User: The target is a DUF6884 domain-containing protein: MSTTQREVGLVSCVKSKHDEPTVPKDLYTSTYFAKMRAYAEQEHDDWWILSAKHGLLAPDGPPIAPYDETLSGARKARKREWADRVVDDLDDAGLLAEDVRLVVYAGRDYYEELLPLLSETPVAAVEIPTEGLQIGKTLAWYTDRIDV

The starting design is a 65-residue minibinder: NVYYSEEFQKVYEKNKDLLAQFPKFEDVEEFDNSYLVVMLDKNGKKYALEFSKESGELLSKYRLR

This is the structural model for those sequences.
């Protein structure tokens, strides 16, 4: 058995999007998303998008239409329903295994109901590197750690 | 869209002397309690500026690579 664990990045979506169907990783147009994506691609060979509308979304999947759904400011019940779906999607993708470390690049609205559910799964760890940082500091955190 | 909202424009106007240093607007994202604005200065250097929605005050300024 290998002692090396798989690190899988999970990157939250943002509100700003292109106005036409676009490959998921390219759909989101904010500097904030660009930095999260750049860091996740630097650190992991495998990463997925946490989409408010689609749940777990493959970054290289078929083009998807822009959408307005967001968890920003959403009620707890909505966040729980979404988090339950994401866990199901992770299971379907084979990402809830004892050799997987999940690294979450997201703000509190996306991780707060997801994290408790993930803690009940077999994954080796769940990490949130920017947990507790304000948005401006989070952007700087990524910027300082992205290699040129 | 956020750029043209009355709420953001009030923040912009409150900070117009600061923002005069950044002639090129690139991006704004709205969060629960703040706006995150990406601007370029006159030399093309990129900055992230975060403003409080409640007070309109600058919360942070970071150079982006």
């Amino acid at each position: 058995m290998s002692t090396t664990q798989r690190e899988v990045g999970l990157v939250s979506c943002v509100k700003s999007k292109h106005d036409e169907p676009t490959v998921p990783k390219d759909l989101y147009t904010s500097t904030y998303f660009a930095k999260m994506r750049a860091y996740a691609e630097q650190e992991h060979d495998d990463w997925w998008i946490l989409s408010a509308k689609h749940g777990l979304l493959a970054p290289d999947g078929p083009p998807i239409a822009p959408y307005d759904e967001t968890l920003s400011g959403a009620r707890k019940a909505r966040k729980r329903e979404w988090a339950d779906r994401v866990v199901d999607d992770l299971d379907d993708a084979g990402l809830l295994a004892e050799d997987v470390r999940l690294v979450v690049y997201a703000g509190r609205d996306y991780y707060e109901e997801l994290l408790p559910l993930l803690s009940e799964t077999p994954v080796a760890a769940v990490e949130i590197p920017t947990e507790g940082l304000q948005i401006g500091k989070t952007l700087a955190w990524y910027t300082d750690r992205i290699d040129v | 869209n956020v750029y043209y909202s009355e709420e953001f424009q009030k923040v912009y106007e409150k900070n117009k002397d600061l923002l005069a240093q950044f002639p090129k607007f690139e991006d704004v994202e709205e969060f629960d309690n703040s706006y995150l604005v990406v601007m370029l200065d006159k030399n093309g250097k990129k900055y992230a500026l975060e403003f409080s929605k409640e007070s309109g005050e600058l919360l942070s300024k970071y150079r982006l690579r």

What is the site like?

Expert: The target's helices offer a largely hydrophobic patch around Y32, I135 and L139, bordered by loops carrying V14, K15, S16 and S30. All structures and binding outcomes here are computational predictions, and none has been measured. Each round makes swaps in the template, the best binder so far, which only an improved variant replaces.

User: Binder E29 touches target V14 and hydrogen-bonds to S16 and the K15 backbone, while binder F31 rests against target Y32 and I135. What do E29K and F31G do?

Expert: Predicted affinity is lower, and no reliable pose emerges. Either the charge reversal or the lost aromatic ring could be responsible.

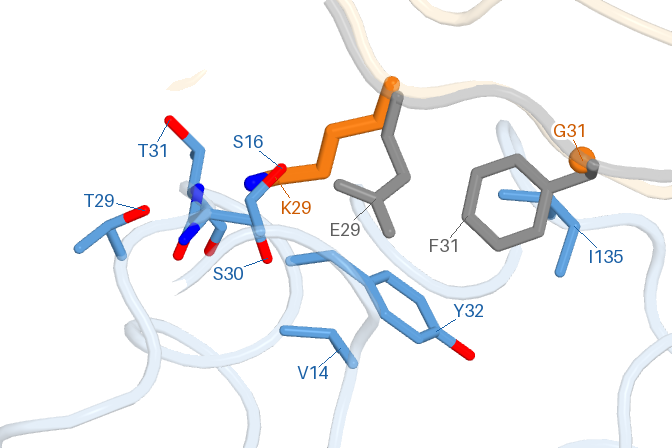
E29K and F31G, overlaid on the earlier pose near target V14, S16, Y32 and I135, with old side chains gray, new ones orange and target residues blue. These views use one predicted model apiece and draw its polar contacts as dashes; the text goes by what most predictions agree on, which may be fewer bonds.

User: Binder D27 hydrogen-bonds to the backbone of target T31, and binder A48 grazes target L139. How about D27S with A48Y?

Expert: That is a poorer predicted binder, with uncertain placement. Serine may lose the bond, or tyrosine may crowd the interface.

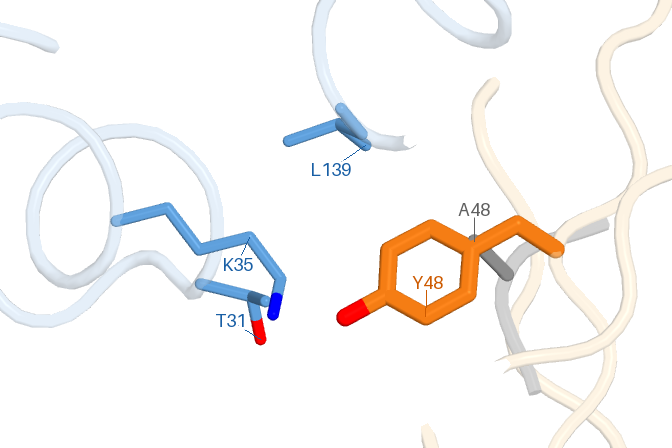
A48Y beside target T31, K35 and L139.

User: What about E29D, beside target V14, K15 and S16, plus Y35F, at a position with no steady target contact?

Expert: Predicted affinity is higher, and both swaps enter the template. Binder D29 hydrogen-bonds to target S30, while binder F35 still makes no lasting contact. The shorter acid plausibly fits these loops better, though neither swap is tested alone.

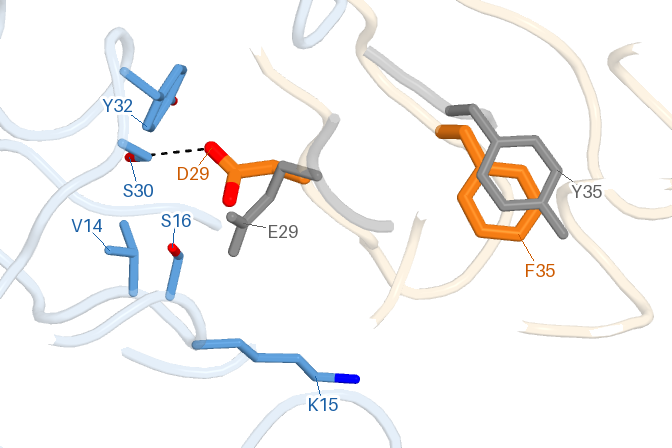
E29D and Y35F, with target V14, K15, S16 and S30.

User: And D29W, replacing the acid bonded to target S30?

Expert: It is a far poorer predicted binder, without a dependable pose. Tryptophan is probably too bulky here and cannot accept hydrogen bonds as aspartate does.

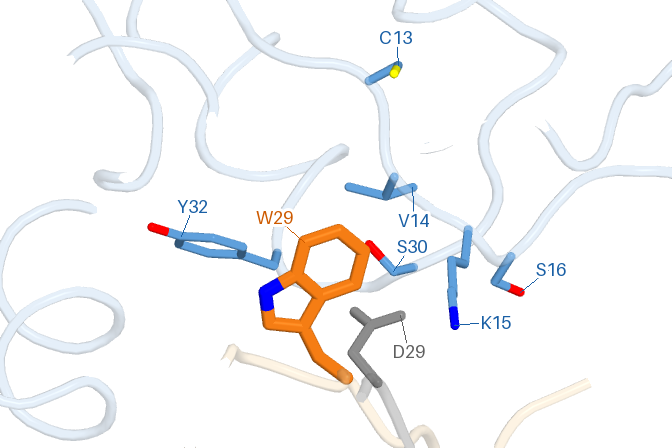
D29W near target V14, S16 and S30.

User: The binder's terminal R65 brushes target T143 and D144. What does R65K do?

Expert: Predicted affinity is about the same, so arginine stays. Lysine lies against target D144, and either positive side chain seems adequate.

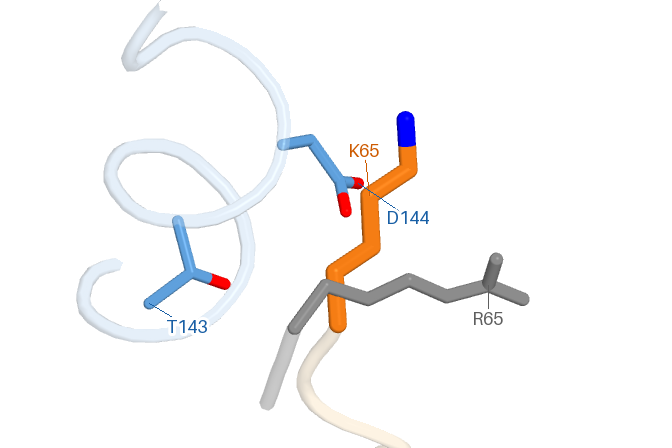
R65K beside target T143 and D144.

User: Binder D29 bonds to target S30, and binder Y62 covers target G136, K137 and A140. What happens with D29Y and Y62K?

Expert: Predicted affinity is far lower, and the binder cannot be placed with confidence. A ring at 29 may crowd the loops, as suspected for tryptophan, but losing the ring at 62 could also matter.

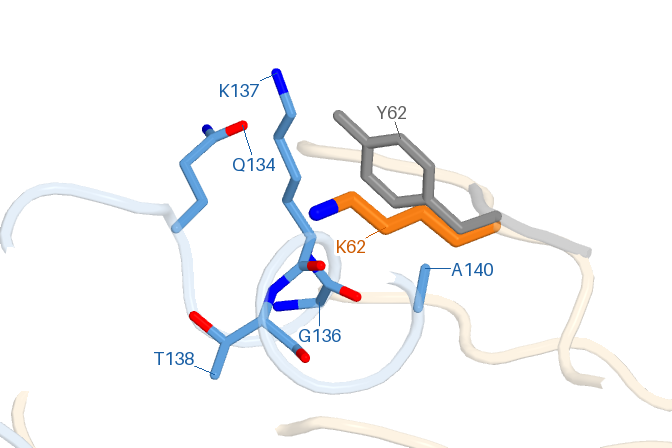
Y62K, overlaid on the earlier pose near target G136, K137 and A140.

User: Binder L36, on the second strand, nestles against target Y32, I135 and L139. How does L36W fare?

Expert: The result is a much poorer predicted binder with no settled pose. Tryptophan is hydrophobic too, so its size or shape is the likely problem.

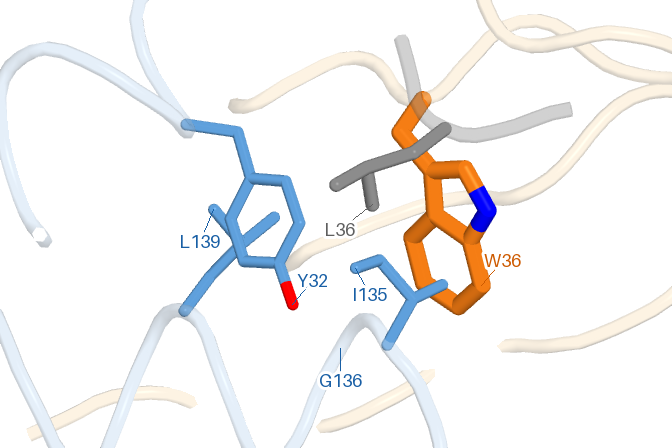
L36W among target Y32, I135 and L139.

User: Binder E30 forms a salt bridge with target K15, binder E50 bonds to the target's G136 backbone, and binder S60 skims target Q134 and G136. What about E30D, E50D and S60V together?

Expert: They give a better predicted binder, the new template. D30 keeps the bridge and adds a backbone hydrogen bond to target K15. Binder D50 keeps its bond and packs against target G136, and binder V60 meets target G136 and K137. Binder Y62 shifts from those two residues to target T143 and D144. Closer packing over glycine, which leaves backbone exposed, may help, but no single swap can be credited.

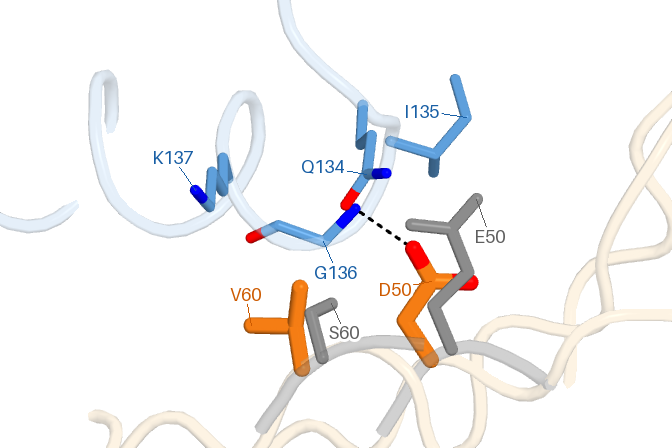
E50D and S60V near target Q134, G136 and K137.

User: What if D30E restores glutamate where aspartate now pairs with target K15?

Expert: Predicted affinity is higher, so E30 rejoins the template. The bridge persists without the backbone bond. Binder D27, V28 and D29 gain contacts with target S30, S16 and V14, respectively. The longer side chain may let the first strand settle, and the previous round's gain probably comes from E50D, S60V or both.

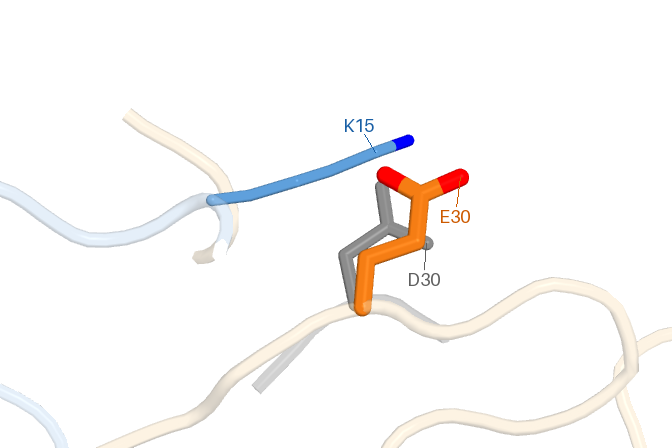
D30E beside target K15.

User: Binder V60 sits against target G136 and K137. What does V60T do?

Expert: It leaves predicted affinity essentially unchanged, and valine stays. Threonine touches only target G136, but its similar shape may suffice.

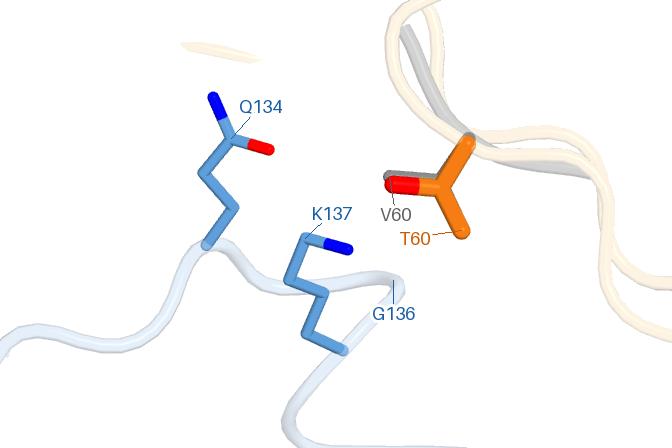
V60T near target Q134, G136 and K137.

User: And E30R, at the salt bridge with target K15?

Expert: Predicted affinity is far lower. Arginine still touches the lysine, but the bridge is gone, and binder D27 leaves target S30. Attraction has probably become repulsion.

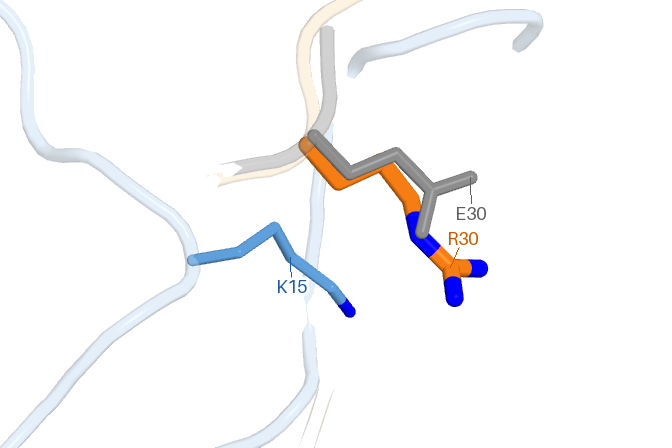
E30R beside target K15.

User: How does E30K compare, facing the same lysine?

Expert: It too is a far poorer predicted binder than the template. K30 has no steady partner, and binder D27 and D29 lose contacts, suggesting that like charges push the strand away.

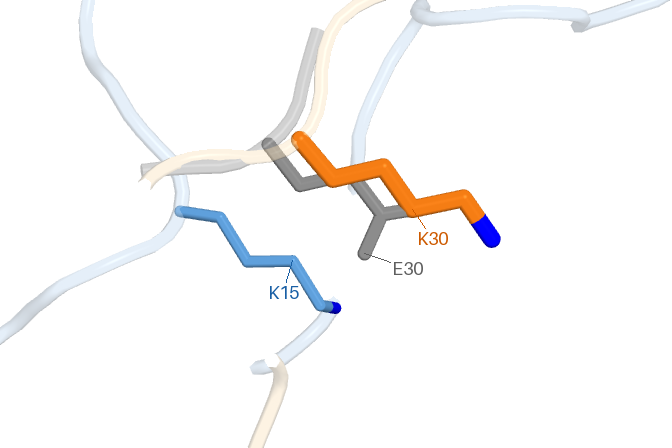
E30K with target K15.

User: Binder D32, in a loop, bonds to the target's G73 backbone and lies against the like-charged target D109. What about D32N?

Expert: Predicted affinity hardly moves, so aspartate remains. Asparagine keeps the bond and touches target S72, while binder D29 loses packing against target S16. The neighboring negative charges apparently cost little.

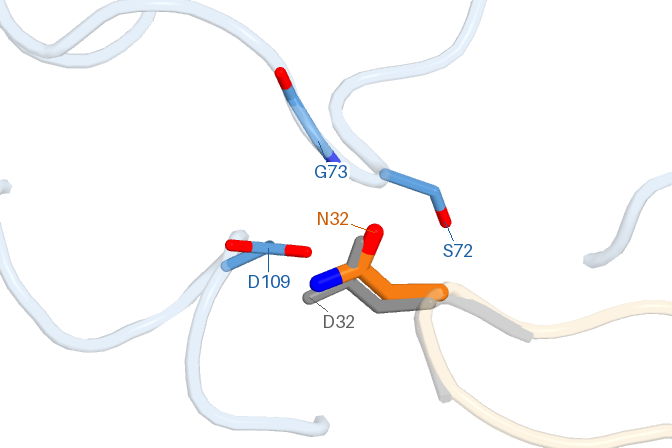
D32N near target S72, G73 and D109.

User: Binder L64, in the tail, leans on target L139 and T143. What does L64V do?

Expert: This is a better predicted binder and becomes the template. Valine only brushes target T31, K35 and L139. The binder's R65 backbone bonds to target K35, and binder D32 gains a salt bridge with target K79 while nearing target E112. Binder D29 loses its bonds to target K15 and S16. A smaller residue may let the binder reseat, though these mixed changes offer no clear explanation.

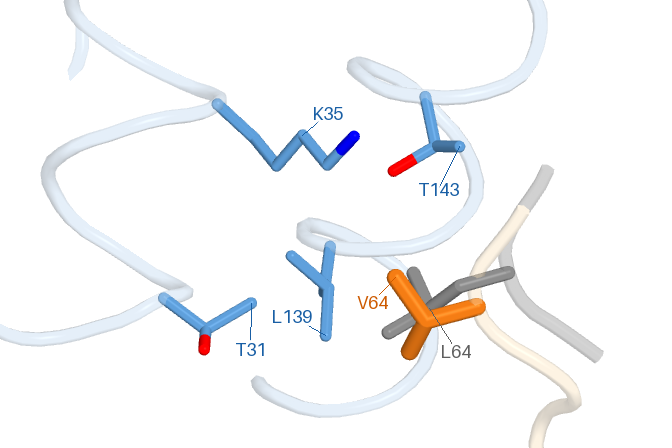
L64V among target T31, K35, L139 and T143.

User: What about V60D, where valine contacts target G136 and K137?

Expert: Predicted affinity is similar, and the template keeps valine. Aspartate forms a salt bridge with target K137, and binder D29 regains loop contacts, but binder D32 loses its links to target G73 and K79. Gains and losses may cancel.

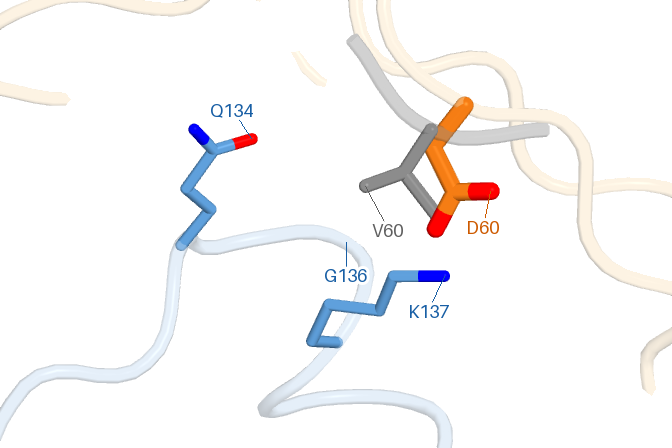
V60D near target Q134, G136 and K137.

User: And E30M, replacing the acid paired with target K15?

Expert: That makes a poorer predicted binder. Methionine's backbone bonds to target S72, but the bridge disappears. The loss is milder than with positive residues, consistent with removing attraction without adding repulsion.

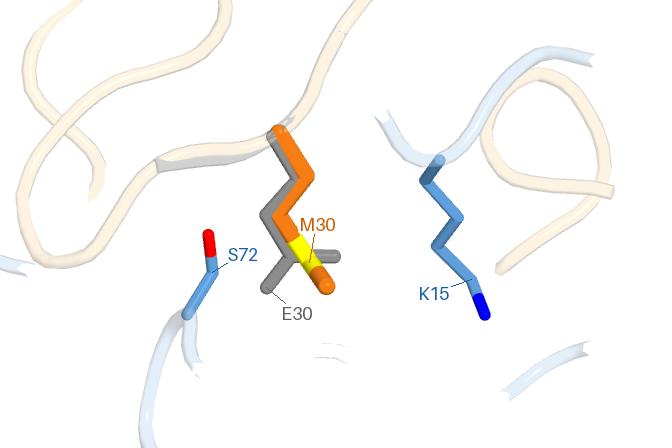
E30M with target K15 and S72.

User: Binder E26 grazes target T31, binder D32 contacts target G73, K79 and D109, and binder V64 skims target T31, K35 and L139. What do E26P, D32E and V64R do?

Expert: Predicted affinity is much lower, with no trustworthy pose. Proline could distort the first strand, glutamate could crowd the target's acids, or arginine could repel target K35. This round cannot separate them.

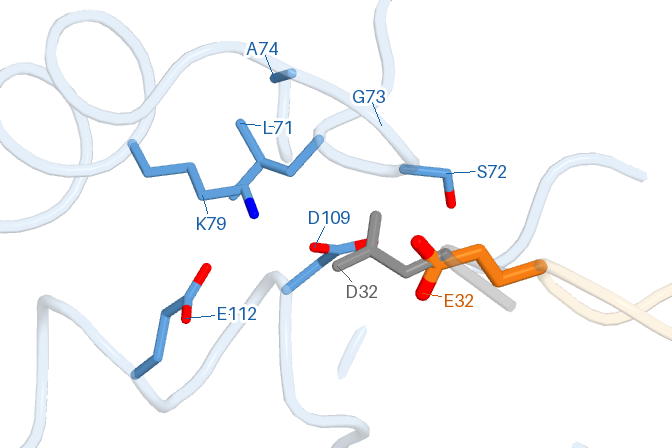
D32E near target G73, K79, D109 and E112.

User: How about V60Y, again over target G136 and K137?

Expert: Predicted affinity is higher, and tyrosine joins the template. It touches the same two residues, perhaps covering them more fully with its flat ring. Binder D29 regains loop contacts and binder D32 loses its salt bridge, but both also happen with V60D, so they do not explain the gain alone.

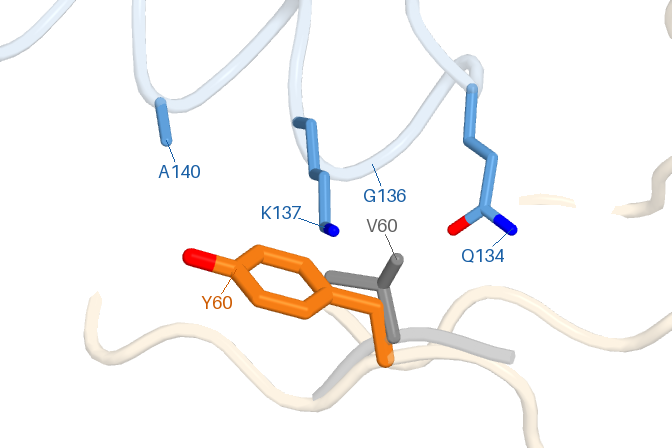
V60Y near target G136, K137 and A140.

User: What does L36E do, where leucine meets target Y32, I135 and L139?

Expert: It yields a far poorer predicted binder that cannot be reliably positioned. Burying a charge against this hydrophobic patch is probably costly.

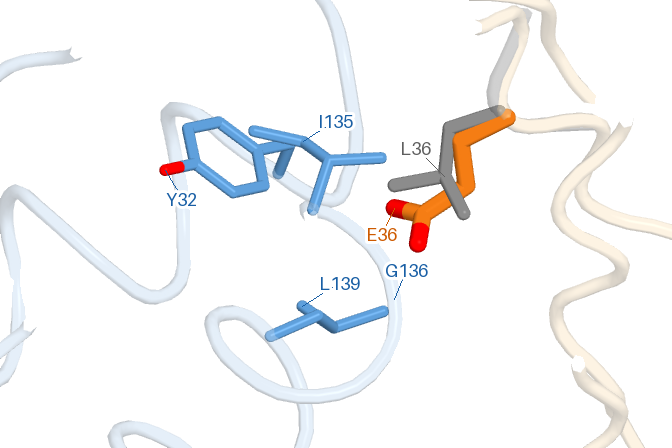
L36E, overlaid on the earlier pose near target Y32, I135 and L139.

User: Which design is best overall?

Expert: The template carrying E29D, Y35F, E50D, S60Y and L64V is a far better predicted binder than the start, with a confidently modelled interface: NVYYSEEFQKVYEKNKDLLAQFPKFEDVDEFDNSFLVVMLDKNGKKYALDFSKESGELLYKYRVR

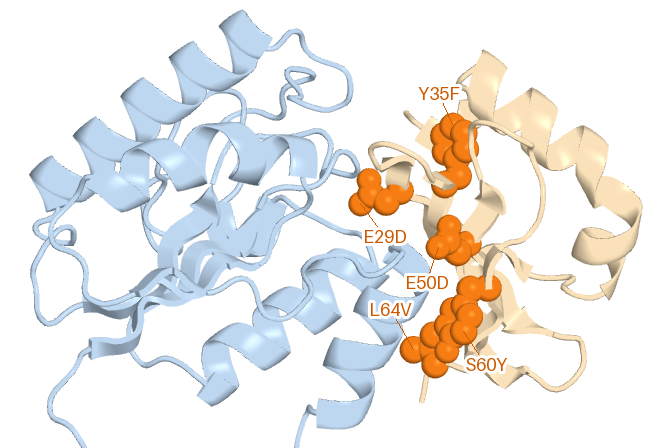
The final complex, with the target pale blue, the binder pale orange and side chains that differ from the start as orange spheres.

User: What does this target want from a binder?

Expert: The predictions favor an acidic first strand: binder D27 bonding to target T31, a compact D29 beside the target's loops, and E30 pairing with target K15. They favor a hydrophobic center, with binder F31 and L36 against target Y32 and I135. Along the target helix from G136 to D144, the favored binder offers D50 for a backbone bond and aromatic Y60 and Y62 for packing, followed by a small V64. Support for binder positions 27, 31, 50 and 62 comes only from contacts and combined swaps, while D32N and R65K are tolerated.

They disfavor large rings at binder position 29, loss of the acid at 30, especially to a positive residue, and either extra bulk or an acid at 36.